# A minibinder against a Paenibacillus dehydrogenase

Target, a dehydrogenase from Paenibacillus (possibly a single domain): MKHSQPLPTARGIRRACSKELYRARKKLGGYIAADLVAKADELYYKKVLLNLPYIVENRSNRKLLADWFDANVCGDIAELWNVEPEALAKAFRDAFGG

Starting binder: NLLSDEELISLVRRGMLKLGRRVKKAGKKAKKSAKRISFEIYRALVEYASSVAEQYGVSPDAIDEIYDNAISISNSFKEELEAEEEAEAASQ

Predicted structure:
Amino acid sequence: MKHSQPLPTARGIRRACSKELYRARKKLGGYIAADLVAKADELYYKKVLLNLPYIVENRSNRKLLADWFDANVCGDIAELWNVEPEALAKAFRDAFGG
Amino acid sequence: NLLSDEELISLVRRGMLKLGRRVKKAGKKAKKSAKRISFEIYRALVEYASSVAEQYGVSPDAIDEIYDNAISISNSFKEELEAEEEAEAASQ
Repeated sequence: MKHSQPLPTARGIRRACSKELYRARKKLGGYIAADLVAKADELYYKKVLLNLPYIVENRSNRKLLADWFDANVCGDIAELWNVEPEALAKAFRDAFGG
Repeated sequence: NLLSDEELISLVRRGMLKLGRRVKKAGKKAKKSAKRISFEIYRALVEYASSVAEQYGVSPDAIDEIYDNAISISNSFKEELEAEEEAEAASQ
């Protein structure tokens, strides 16, 4: 109703980031070592925190948020995981619904 | 550890309040909108929190609390700025 709804907590954001990357990993397939999963989760969490006002403002526009992930997050995680950036971007969109 | 997580969190919280006030003052002097100033405060506080978390190697729970404080404090500034903007518009 009003914009005064509570902002998400950092812990909630961390959990959401982990869930989203987990779902993307399942679409992507293959094996990724646990420490690389944890590093990607932390990287994504920090990028979401830095851009939280934009993300919250656009929370209903899943395509826009997937575009943001593709442009600002995907390359770094793809490099970390040694996967094709385009494959990760597709996996994320399929899992995220954007 | 020279500072406990609790002591560090308290120190950082005070720093965030000071930083937020400085960004607000500068933004108002530059005649920026409440929305623009609020965004700038948020970015400054989260970047400060990230810098502290990286420098001091605090526990995961302490890291999340520092970020929660950044989110909470920035929201307080946003509400303050929005209220000031509404009051100004109402006074015409």

All structures here were modelled, and the binding outcomes are predictions drawn from them rather than measurements.

## Around the target's Y45 and R14

The first mutant, Y67K+I71M, altered binder helix 3, where Y67 lay against target Y45 and L49, and I71 against target L7, A10 and L52. In the computational screen, the pair was predicted to weaken binding greatly. No reliable complex emerged. Lysine's charge may have suited this largely nonpolar patch poorly, though methionine could also have contributed.

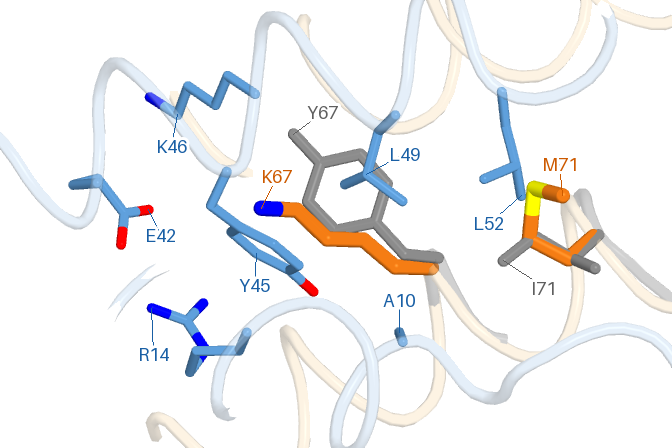
Y67K+I71M is laid onto the earlier pose near target Y45, L49 and L52, with old side chains gray, new ones orange and target residues blue. Here and below, any dashes link polar atoms that lie close in one sampled model; the text counts only contacts that most of the models share.

I63Q+Y67N replaced the same tyrosine along with I63, which grazed target R14. Introducing these swaps increased predicted affinity, and the mutant became the working design. N67 hydrogen-bonded to target Y45 and still met L49, while Q63 brushed target R14 and E42. Neutral amides may have suited this boundary between charged and nonpolar surface.

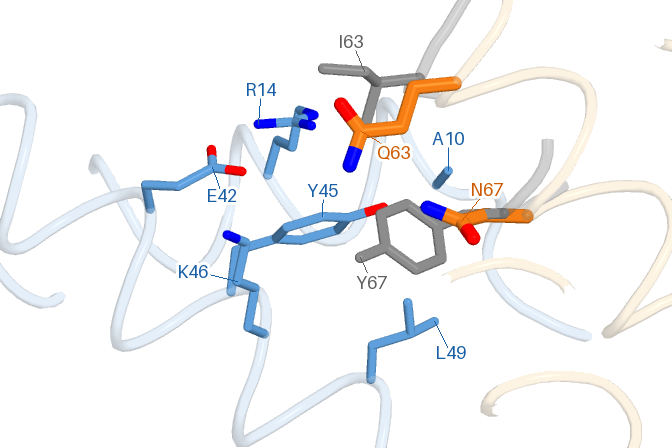
I63Q+Y67N is shown with target R14, E42, Y45 and L49.

In F39R+E47K+P60R, only F39 had previously had a steady partner, target P53. Placed in the working design, the swaps shifted predicted binding favorably and were kept. R39 made no lasting contact, but K47 reached target L50 and R60 lay against target R14. Packing by these long side chains may have outweighed repulsion between the arginines.

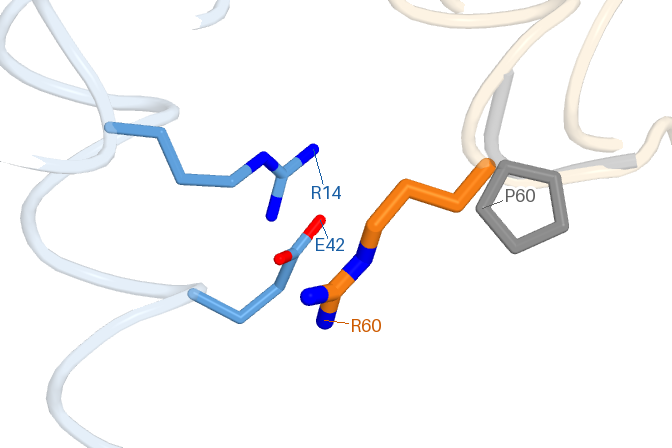
P60R is shown with target R14 and E42.

## The target helix from L49 to E57

K35P+Y42W+D61M replaced K35 and D61, salt-bridged to target E57 and R11 respectively, and Y42, which touched target L49, L52 and P53 and hydrogen-bonded to the L49 backbone. This sequence was predicted to bind more loosely. W42 kept the hydrogen bond, but both salt bridges vanished, a likely cost alongside proline's tendency to disrupt helices.

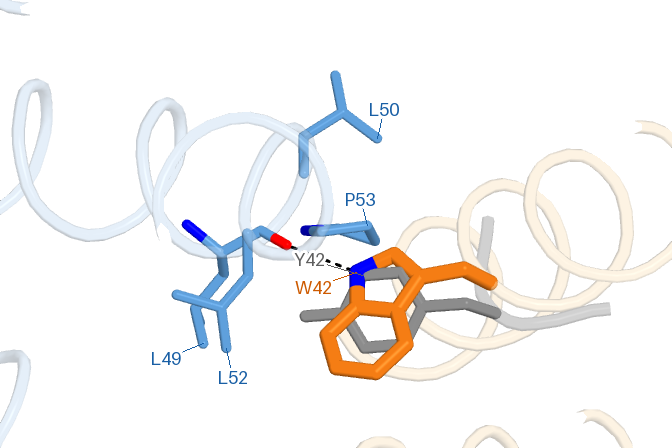
Y42W is shown with target L49, L52 and P53.

R43L+I71L changed R43, which rested on target L50, and I71, then nestled among target L7, L49 and L52. Applied to this binder, the pair was predicted to be detrimental. L43 only skimmed target L50, and L71 met target T9 and A10 instead of the leucines, suggesting that reach and shape mattered beyond hydrophobicity.

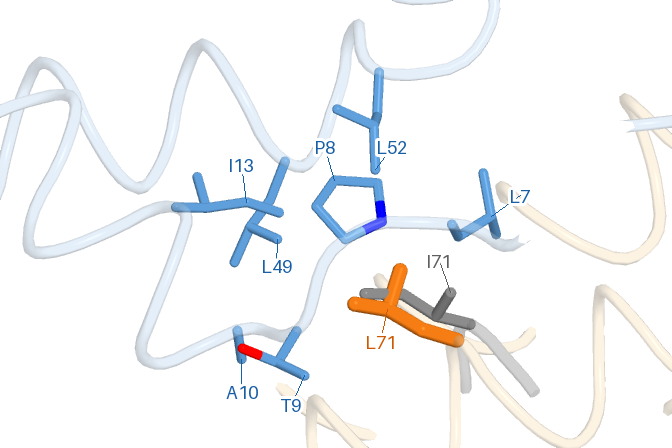
I71L is shown with target L7, T9, A10, L49 and L52.

## The target segment from L7 to R14 and its neighbors

V46L+D64L replaced V46, seated on target L49 and L50, and D64, which salt-bridged target R14, hydrogen-bonded to Y45 and touched A10 and R11. The mutant's predicted grip was far looser than before, with no dependable pose. Losing the carboxylate's polar bonds was a plausible cause, though not separable from V46L.

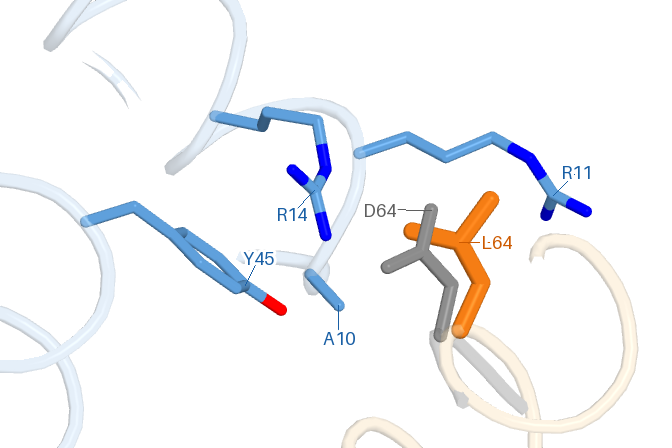
D64L is laid onto the earlier pose beside target A10, R11, R14 and Y45.

D64E+N67Y+N75Q lengthened that acid, replaced N67 at target Y45 and L49, and extended N75, which rested on target L7. The screen predicted weaker binding. E64 bridged to target R11 and R14, but the hydrogen bonds to target Y45 disappeared and Q75 only grazed target S4 and L7. Either loss might have mattered.

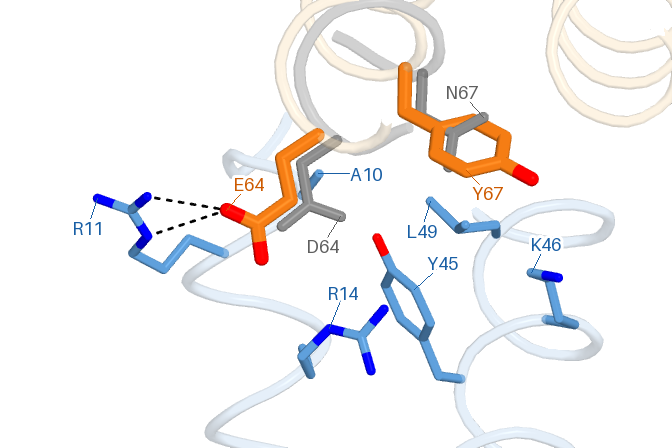
D64E+N67Y is shown with target R11, R14, Y45 and L49.

Before D68E+S72I+K78E, D68 touched target T9 and A10 and hydrogen-bonded to the A10 backbone, S72 brushed target L7, and K78 had no steady partner. Introducing the swaps sharply decreased predicted affinity and left the pose uncertain. The backbone bond may have required aspartate's short reach.

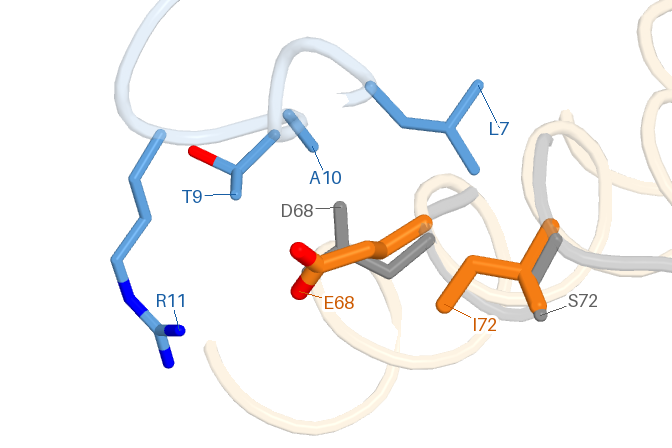
D68E+S72I is laid onto the earlier pose near target L7, T9 and A10.

R43L+D64N neutralized the binder residues facing target L50 and R14. In the working design, it shifted predicted binding unfavorably. N64 held target R14 by a hydrogen bond in place of a salt bridge, and L43 again scarcely reached target L50, so both swaps could have contributed.

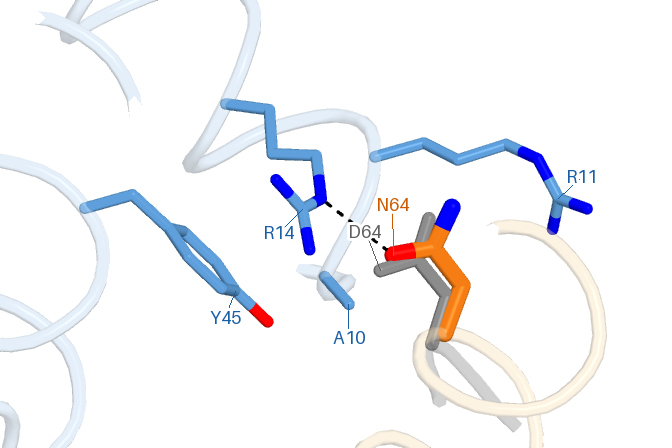
D64N is shown with target A10, R11, R14 and Y45.

R60N+D61K+D64T replaced the arginine beside target R14 and the acids paired with target R11 and R14. The resulting sequence was predicted to bind much more loosely. No trustworthy pose was found, but removing acids and adding lysine opposite arginines probably spoiled the charge match.

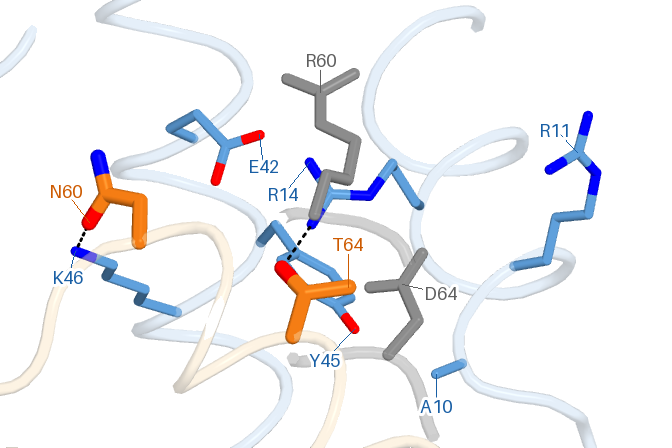
R60N+D64T is shown with target R11, R14, E42 and Y45.

V46W+N75F put aromatic rings where V46 met target L49 and L50 and N75 met target L7. The pair was predicted to harm binding. Both rings kept those partners, while binder I71 lost target L7, so the added bulk may have disturbed neighboring packing.

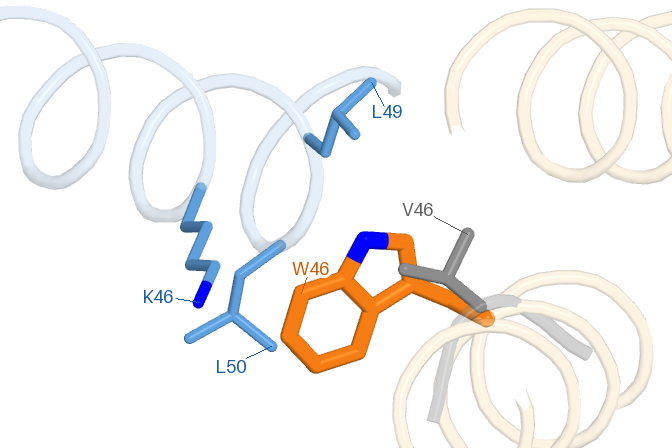
V46W is shown with target K46, L49 and L50.

K35R+D64E+D68W altered the binder's partners for target E57, R14 and the A10 backbone. This mutant's computed grip was far looser, and its placement was unreliable. The first two swaps preserved charge, making tryptophan's replacement of a small hydrogen-bond acceptor the likeliest, though unproven, cause.

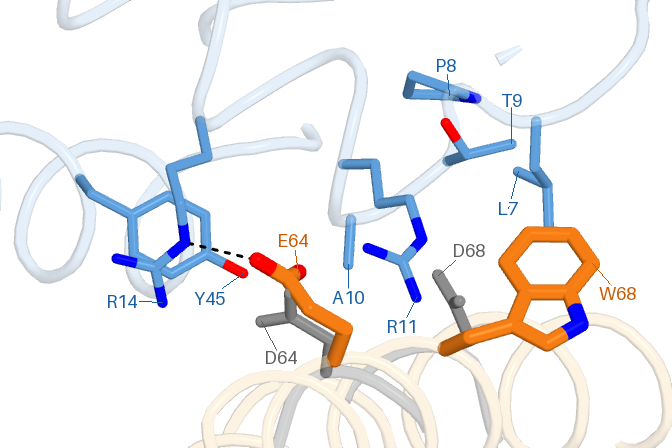
D64E+D68W is shown with target T9, A10, R11 and R14.

K35H+R60W+D61W exchanged residues that met target E57, R14 and R11, respectively. In the screen, it was predicted to weaken binding greatly. The binder shifted, H35 hardly reached target E57, and neither tryptophan found a steady partner. The rings apparently could not compensate for the lost salt bridges.

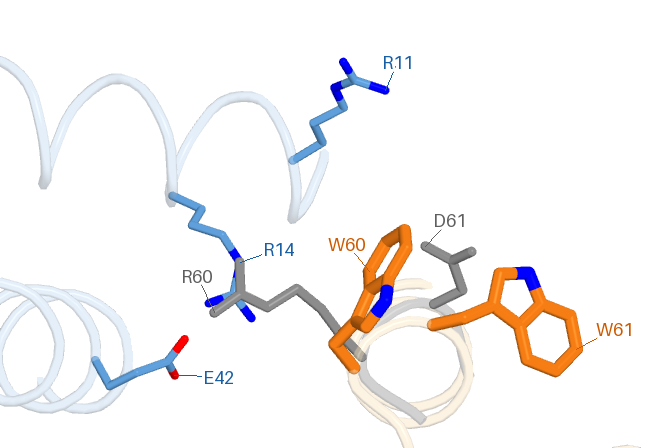
R60W+D61W is shown with target R11, R14 and E42.

## The target face from Y45 to P53

Y42H+S76D changed the tyrosine bonded to the target's L49 backbone and a serine with no steady target contact. Introducing the pair increased predicted affinity, and both were carried forward. H42 kept that bond and the packing against target L52 and P53, D76 remained unengaged, and binder Q63 gained a hydrogen bond to target R14. The smaller ring may have fitted better, but the contacts did not settle which swap helped.

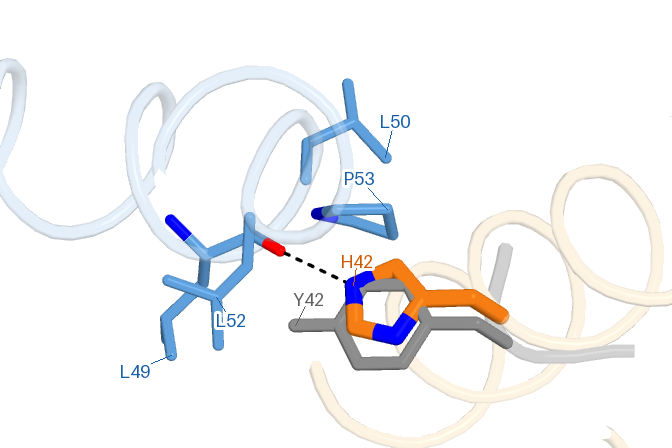
Y42H is shown with target L49, L52 and P53.

D64E+N67Y revisited the binder residues hydrogen-bonded to target Y45, this time retaining N75. The pair left predicted binding about where it was and was not adopted. Those bonds disappeared, but E64 kept the bridge to target R14 and touched R11, while Y67 met target L49. This cast suspicion on N75Q in the earlier mutant, although the working design had since changed.

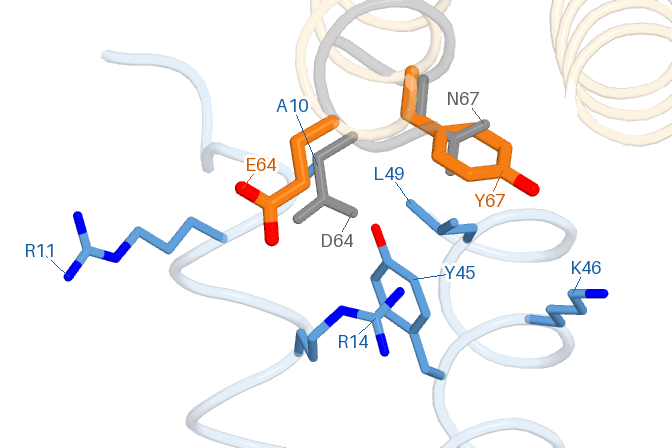
D64E+N67Y is shown with target R11, R14, Y45 and L49.

S50I+D64E+N67Y combined that pair with a swap at binder S50, which had no steady partner. This sequence was predicted to bind more tightly and became the working design. I50 lay against target K46, which also gained a salt bridge from binder E54. Y67 contacted target A10, Y45 and L49, while E64 lost its bridge to target R14. Since the pair alone was neutral, S50I made the difference here, probably by extending the interface along the lysine's nonpolar stem.

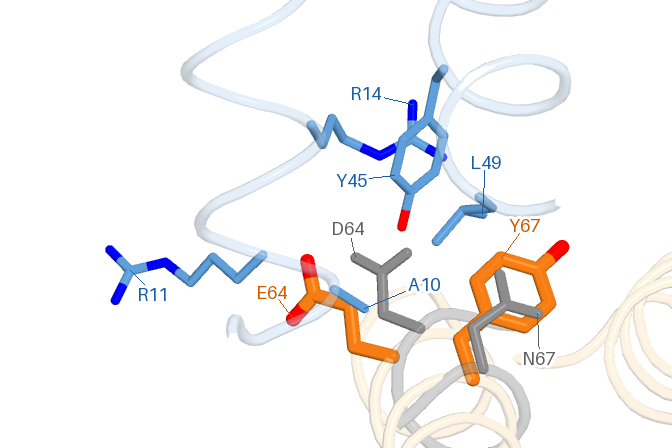
D64E+N67Y is shown with target A10, R11, R14, Y45 and L49.

K47H+Q63M replaced K47, resting on target L50, and Q63, hydrogen-bonded to target R14. Applied to this binder, it was predicted to be roughly neutral and was not kept. H47 only brushed target L50 and M63 had no steady partner. New contacts may have compensated: binder I50 reached target L50, and binder R60 and E64 bridged to target E42 and R14, respectively.

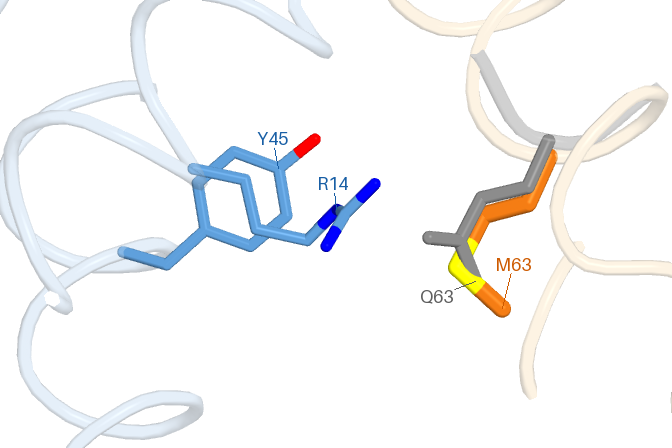
Q63M is shown with target R14 and Y45.

## The whole interface

The best design carried F39R+Y42H+E47K+S50I+P60R+I63Q+D64E+S76D, with position 67 back at tyrosine. It was predicted to bind far better than the start, through a confidently modelled interface.

Final binder: NLLSDEELISLVRRGMLKLGRRVKKAGKKAKKSAKRISREIHRALVKYAISVAEQYGVSRDAQEEIYDNAISISNDFKEELEAEEEAEAASQ

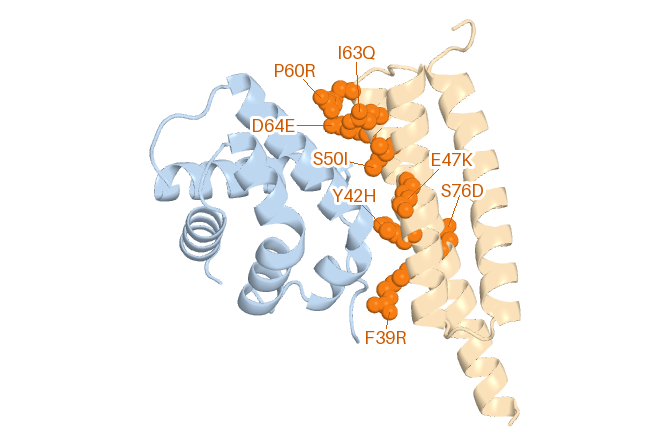
The final complex is shown with the target pale blue, the binder pale orange and side chains that differ from the start as orange spheres.

On binder helix 2, the predictions favored a hydrogen-bonding ring at 42 for the target's L49 backbone, compact valine at 46 and long-reaching R43 over target L50. They also favored K35 opposite target E57, and nonpolar I50 with acidic E54 against target K46.

On helix 3, they favored acids at 61 and 64 near target R11 and R14, tyrosine or asparagine at 67, aspartate at 68 for the target's A10 backbone, and I71 and N75 against target L7.

Mutants that removed those acids, replaced K35, put lysine at 67, put leucine at 43 or 71, or enlarged 46, 68 or 75 were all predicted to bind worse. Because the swaps came in groups, these are patterns to avoid rather than verdicts on single residues.